# Fitting a minibinder to RecX

The minibinder covers a mostly helical, arginine-rich surface of the regulatory protein RecX from Halothiobacillus, with a few hydrophobic side chains among the positive charges. The binder has 81 residues and meets this surface mainly through its third helix.

Target sequence: MYRKTGEPDDQRQAEKIALGLLARREHSRLELQTKLRQRGFERSCIDPVLDRLVEQGWQSDVRYAESYLRMRVDRGYGLAAIEAELRQRGVDPSLIHRSVAAAEVDWLACAQRQVRRHFQIPPEDAAEKLRRYRHLLNRGFSPDEASSASAAWAEDPVDPT

Starting binder: SEEYKKKVKELVKEIEASLKRQIASAKAKGSPMLETLLQLRSQFESAQKKYVEKGDYEDGVDALEMILADLEDVETYEADA

Computed backbone of the complex, before any changes:
Amino acid sequence: MYRKTGEPDDQRQAEKIALGLLARREHSRLELQTKLRQRGFERSCIDPVLDRLVEQGWQSDVRYAESYLRMRVDRGYGLAAIEAELRQRGVDPSLIHRSVAAAEVDWLACAQRQVRRHFQIPPEDAAEKLRRYRHLLNRGFSPDEASSASAAWAEDPVDPT
Amino acid sequence: SEEYKKKVKELVKEIEASLKRQIASAKAKGSPMLETLLQLRSQFESAQKKYVEKGDYEDGVDALEMILADLEDVETYEADA
């Protein structure tokens, strides 16, 4: 007999499970809602539980967005990709904008680091510069950032005159 | 890029082992989590086609790490039984 199945409206059990998930890492509100539904709870049970966890400070889309942003920046992703991903995870657009502003990321520096890390050698010709440009666009960097980061490597320090 | 290819291979092995173990256990126990595990298997197969088979190893690592984390969440839930 499987003993873990609870009542679809058992708020105490839903809260226990949600706290266990949060103890392992930050979750967005939408992510927790999805996981609790997968575990058999109804929306009418889930919503009050999540409201309490938000009020008590256990769940925070703010902390989730900050943690997600930091991780994706470290992995070499640009702003456009990260914003789209956070929206897909249910984070409010105004919160995304505030989290990005607060992080004060130097996106050009991130693009430059990603190019050097991924390609490891300077581009030899225009075709290689274009491949680096496309890579950065696919990573969600802006056209300006991608263009500058591709050109910046090709413009490594010149001899002083 | 070789570093990412190596990481993808490690993640694929871990995910395959986890899926095999957890699906077998869920079937034997009649766990309601079986459907969630089958969805994770489908997500894993999709990530392999979309990223790994096309050589997009950096994106593959990111997608696979998320799938592995979700598998660990299910395993923790089952272990509390």
């Amino acid at each position: 007999m499987y003993r873990k199945t609870g009542e679809p409206d058992d708020q105490r059990q839903a809260e226990k499970i949600a706290l266990g998930l949060l103890a392992r890492r930050e979750h967005s509100r939408l992510e927790l809602q999805t996981k609790l539904r997968q575990r058999g709870f109804e929306r009418s049970c889930i919503d009050p539980v999540l409201d309490r966890l938000v009020e008590q400070g256990w769940q925070s889309d703010v902390r989730y967005a900050e943690s997600y942003l930091r991780m994706r920046v470290d992995r070499g992703y640009g702003l456009a990709a990260i914003e789209a991903e956070l929206r897909q995870r249910g984070v409010d657009p105004s919160l995304i904008h505030r989290s990005v502003a607060a992080a004060e990321v130097d996106w050009l520096a991130c693009a430059q680091r990603q190019v050097r890390r991924h390609f490891q050698i300077p581009p030899e010709d225009a075709a290689e510069k274009l491949r680096r440009y496309r890579h950065l666009l696919n990573r969600g960097f802006s056209p300006d950032e991608a263009s500058s980061a591709s050109a910046a490597w090709a413009e490594d320090p010149v001899d002083p005159t | 890029s070789e570093e990412y290819k190596k990481k993808v291979k490690e993640l694929v092995k871990e995910i395959e082992a986890s899926l095999k173990r957890q699906i077998a256990s869920a079937k034997a126990k009649g766990s309601p989590m079986l459907e969630t595990l089958l969805q994770l298997r489908s997500q894993f197969e999709s990530a392999q086609k979309k990223y790994v088979e096309k050589g997009d190893y950096e994106d593959g690592v990111d997608a696979l790490e998320m799938i592995l984390a979700d598998l660990e969440d299910v395993e923790t839930y089952e272990a509390d039984a």

All structures and binding outcomes described here are computational predictions, not measurements. Each mutant is compared with the parent, the best design so far, and every mutation lies in the binder's third helix.

## 1. D70E

D70E scores far above the parent and takes its place. Binder Asp70 forms salt bridges with target Arg25 and Lys35, and Glu70 keeps both. Nearby, binder Asp73 gains a salt bridge to target Arg25 and a backbone hydrogen bond with Arg39. Glutamate's extra methylene may let the two acids share this basic patch more comfortably.

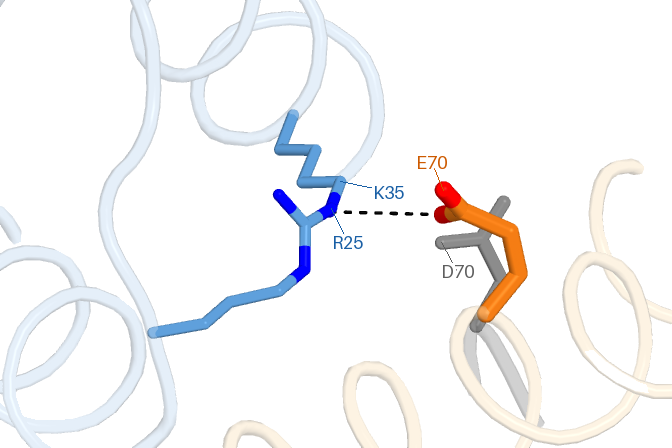
D70E with target Arg25 and Lys35, showing the old side chain in gray, the new one in orange and target residues in blue. Only one of the repeated predictions is pictured each time, with dashes for its possible hydrogen bonds; the description keeps to bonds found in a majority of the models.

## 2. D62E

With D62E, the design scores far below the parent, so Asp62 stays. Either acid pairs with target Arg72 and Arg75, but glutamate loses the hydrogen bond to target Tyr77. Binder Asp73 also gives up its two new contacts. Charge alone seems insufficient at position 62, where the shorter acid probably fits the spacing better.

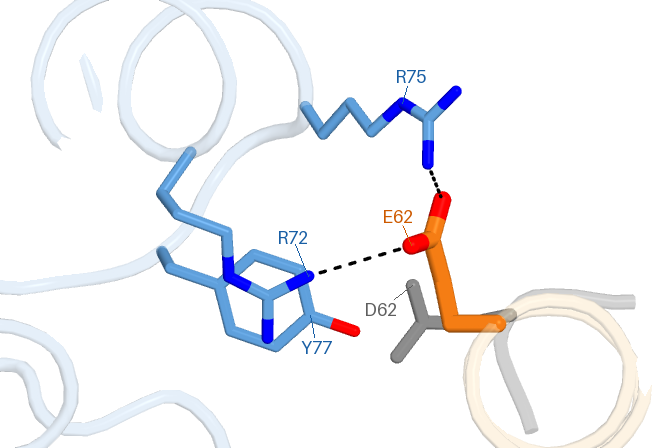
D62E beside target Arg72, Arg75 and Tyr77.

## 3. E58T

E58T scores below the parent and is dropped. Binder Glu58 hydrogen-bonds to target Gln114 and His118 and forms salt bridges with Arg117 and Arg139. Short, neutral threonine keeps the His118 bond and rests against Arg117, but forms neither bridge, a likely reason for the decline.

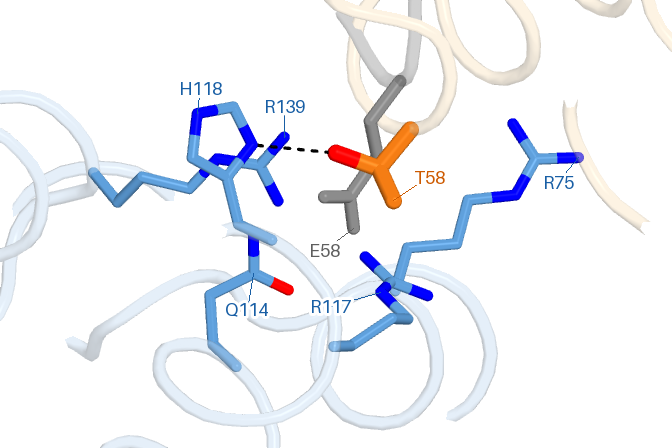
E58T among target Gln114, Arg117, His118 and Arg139.

## 4. E65A+D73Q

The double mutant E65A+D73Q scores far below the parent, which is retained. Binder Glu65 pairs with target Arg75, and binder Asp73 with target Arg24, Arg25 and Lys35. The mutant has no reliably predicted binding arrangement. Removing two negative charges plausibly hurts on so basic a surface, but neither mutation can be blamed individually.

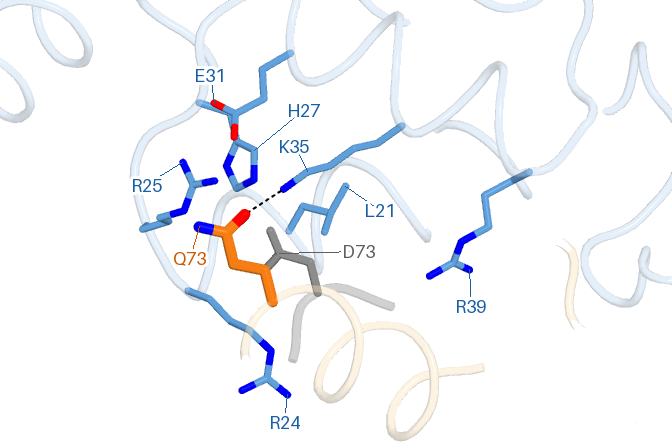
D73Q with nearby target residues, including Arg24, Arg25 and Lys35.

## 5. E58Y+Y77F

Together, E58Y+Y77F score far below the parent, and neither is kept. Binder Tyr58 hydrogen-bonds to target Arg117 and the backbone of Asp74 and Arg75, but lacks glutamate's salt bridges. Binder Phe77 preserves tyrosine's packing against target Ile17 and Arg39 and adds Lys35. The lost charge is a reasonable suspect, although the two effects cannot be separated.

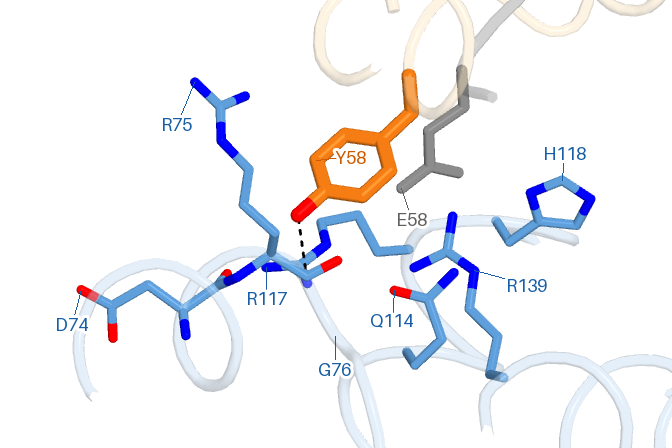
E58Y with target Asp74, Arg75, Arg117 and their neighbors.

## 6. D62Y

D62Y scores far below the parent and is discarded. Binder Asp62 engages target Arg72, Arg75 and Tyr77, whereas the mutant cannot be placed on the target with confidence. A bulky, neutral ring presumably suits neither the charge nor the spacing of a site where even glutamate fares poorly.

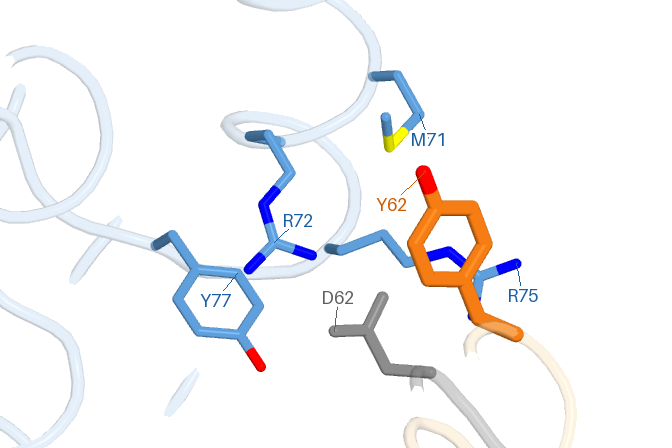
D62Y near target Met71, Arg72, Arg75 and Tyr77.

## 7. D73E+D80W

The combination D73E+D80W scores above the parent, and both mutations carry forward. Binder Glu73 keeps the contact with target Leu21 and the salt bridge to Lys35, and now also lies against that lysine. However, it loses aspartate's links to target Arg24, Arg25 and Arg39. Near the binder's C-terminus, Trp80 only grazes target Lys16, against which Asp80 packs. These contacts do not explain the gain, and neither mutation can take sole credit.

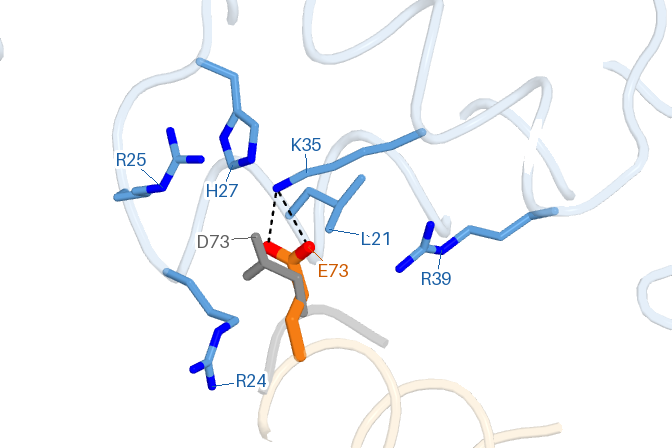
D73E amid target Leu21, Arg24, Arg25, Lys35 and Arg39.

## 8. Y77I

Y77I scores above the parent and replaces it. In the parent, binder Tyr77 touches target Thr5, Ile17 and Arg39, and isoleucine exchanges Thr5 for Leu21. Its compact, branched side chain may nestle better against the hydrophobic pair Ile17 and Leu21. Binder Glu73 also gains a salt bridge to target Arg25, while Pro32 and Met33 in the binder's second helix pick up target Arg39 and Gln38, respectively.

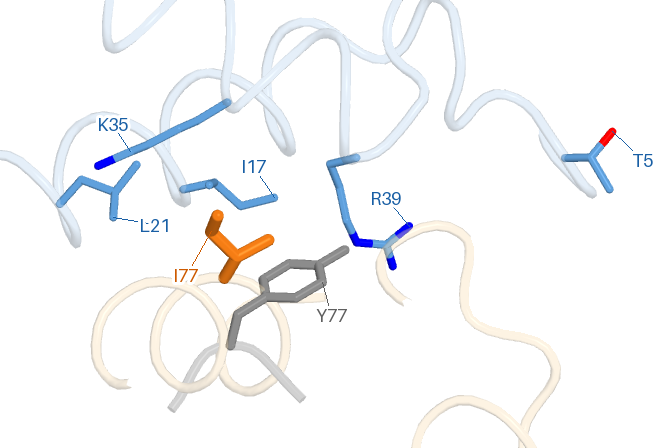
Y77I with target Thr5, Ile17, Leu21, Lys35 and Arg39.

## 9. E58G+I77Q

A mutant carrying E58G+I77Q scores far below the parent and is set aside. Its position on the target is too uncertain to assign contacts. Glycine removes the binder's acid facing target Arg117 and Arg139 and can destabilize a helix. Glutamine puts a polar amide where isoleucine meets target Ile17 and Leu21. Either change, or both, could be responsible.

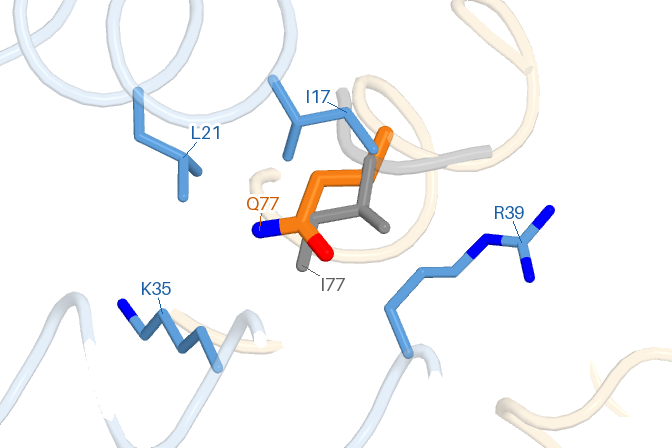
I77Q, with the mutant superimposed on the parent's pose, beside target Ile17, Leu21, Lys35 and Arg39.

## 10. T76Y

T76Y scores about level with the parent, so Thr76 remains. Binder Thr76 lies against target Gly20, Leu21 and Arg24. Tyrosine keeps the first two contacts, while binder Trp80 gains one with target Lys16. The site appears to have room for a ring without rewarding it.

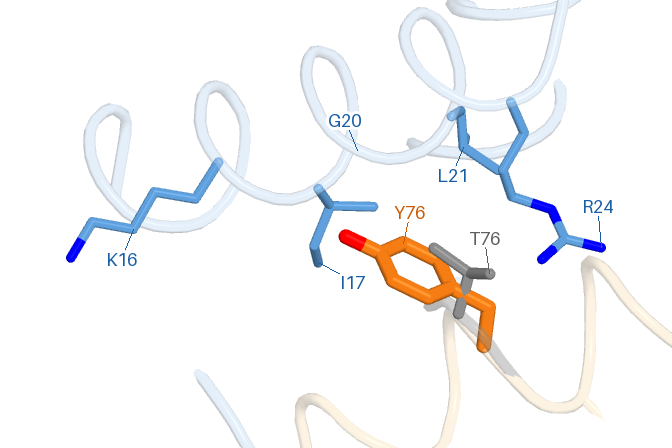
T76Y facing target Gly20, Leu21, Arg24 and nearby residues.

## 11. D59I

Introducing D59I gives a mutant that scores below the parent and is not kept. Binder Asp59 forms a salt bridge with target Arg139, whereas isoleucine merely brushes target Tyr77 and Arg139. Binder Asp62 also loses its bridge to target Arg72. The mutation seems to sacrifice charge pairing for very little packing.

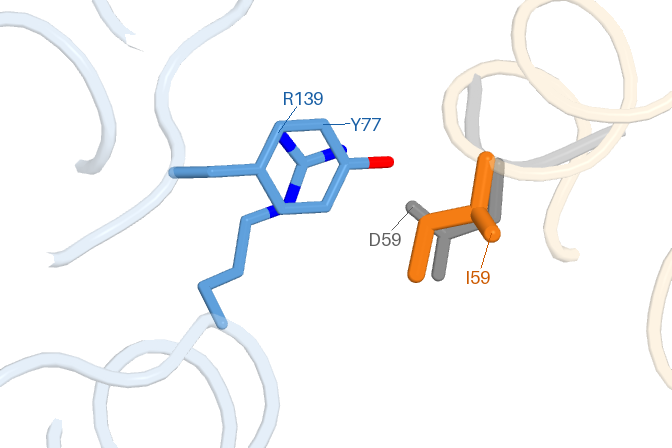
D59I next to target Tyr77 and Arg139.

## 12. W80L

W80L scores above the parent and is carried forward. In the parent, binder Trp80 rests on target Ile17 and Gly20 and makes a backbone hydrogen bond with Gln13. Leucine instead sits against target Lys16 and Ile17. This smaller, helix-friendly residue may better match the isoleucine and the hydrocarbon stem of the lysine.

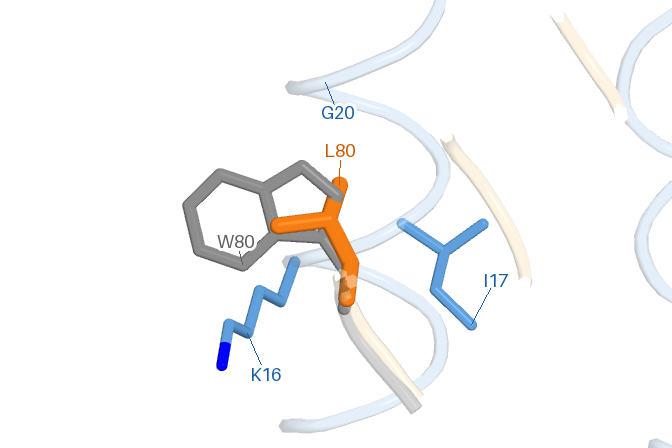
W80L alongside target Lys16, Ile17 and Gly20.

## 13. I77Q

On its own, I77Q scores far below the parent, so Ile77 stays. Of isoleucine's target partners, Ile17, Leu21 and Arg39, glutamine retains only Leu21. The binder's second helix also loses contacts with target Gln38 and Arg39. This suggests that position 77 needs hydrophobic packing, and that I77Q could be enough to account for the result of mutant 9.

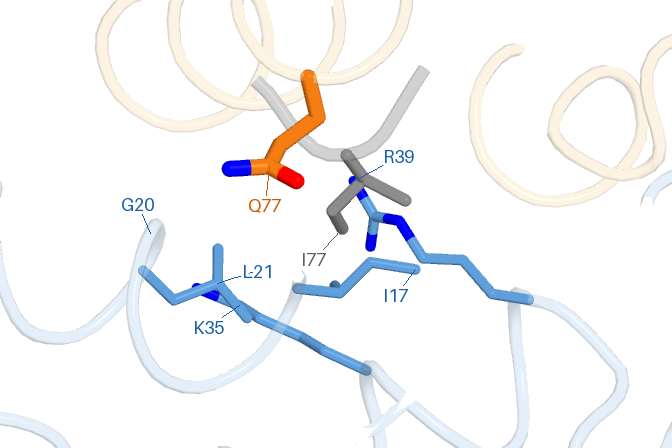
I77Q with target Ile17, Gly20, Leu21, Lys35 and Arg39.

## 14. E73Y

The E73Y mutant scores far below the parent and is dropped. In the parent, binder Glu73 touches target Leu21, forms salt bridges with Arg25 and Lys35, and hydrogen-bonds to His27. No dependable complex is predicted with tyrosine, which cannot form those bridges and may also crowd the site.

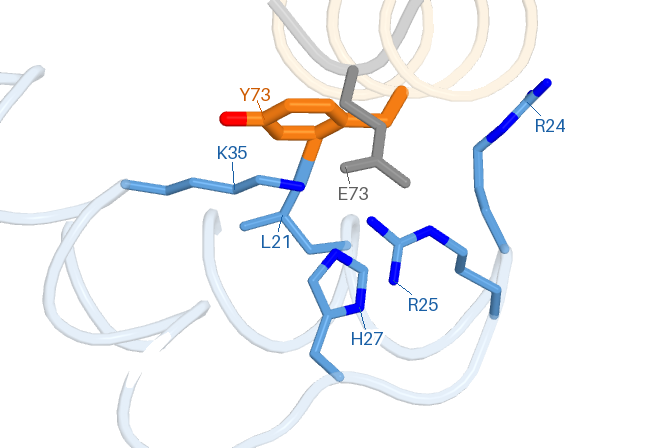
E73Y among target Leu21, Arg24, Arg25, His27 and Lys35.

## 15. T76I

With T76I, the design scores roughly the same as the parent, which stays unchanged. Binder Ile76 keeps threonine's contacts with target Leu21 and Arg24 and adds Gly20. Elsewhere, binder Thr36 loses a hydrogen bond to target Gln38, and binder Glu78 a salt bridge to target Arg39, perhaps offsetting the extra packing.

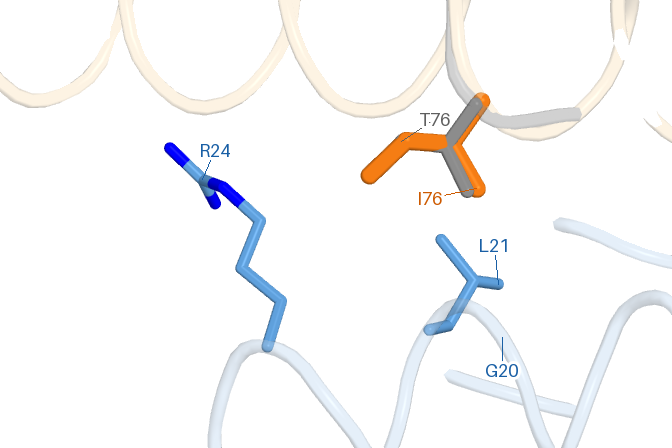
T76I against target Gly20, Leu21 and Arg24.

## The resulting design

Mutant 12 is the best overall. It differs from the start by D70E+D73E+Y77I+D80L, scores far above it, and has a confidently predicted interface.

Final binder: SEEYKKKVKELVKEIEASLKRQIASAKAKGSPMLETLLQLRSQFESAQKKYVEKGDYEDGVDALEMILAELEEVETIEALA

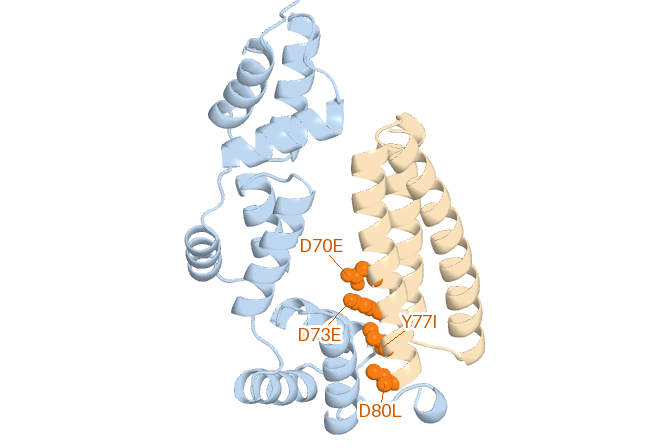
The final complex, with the target in pale blue, the binder in pale orange and side chains that differ from the start as orange spheres.

## What RecX wants from a binder

The predictions favor an acidic helix with a hydrophobic end. Binder Glu58, Asp59 and Asp62 serve the target cluster of Arg72, Arg75, Arg117 and Arg139, while binder Glu70 and Glu73 meet target Arg25 and Lys35. Length matters as well as charge: aspartate is favored at 62 and glutamate at 70. Binder Glu65, Glu72 and Glu78 add salt bridges whose individual value is untested.

Over target Lys16, Ile17 and Leu21, predicted binding is best with medium-sized aliphatic side chains, binder Ile77 and Leu80, which outscore tyrosine and tryptophan, respectively. Binder position 76 is permissive, accepting threonine, tyrosine or isoleucine about equally.

The predictions argue against neutral replacements for the binder's acids at 58, 59, 62 and 73, against lengthening Asp62, and against a polar amide at 77.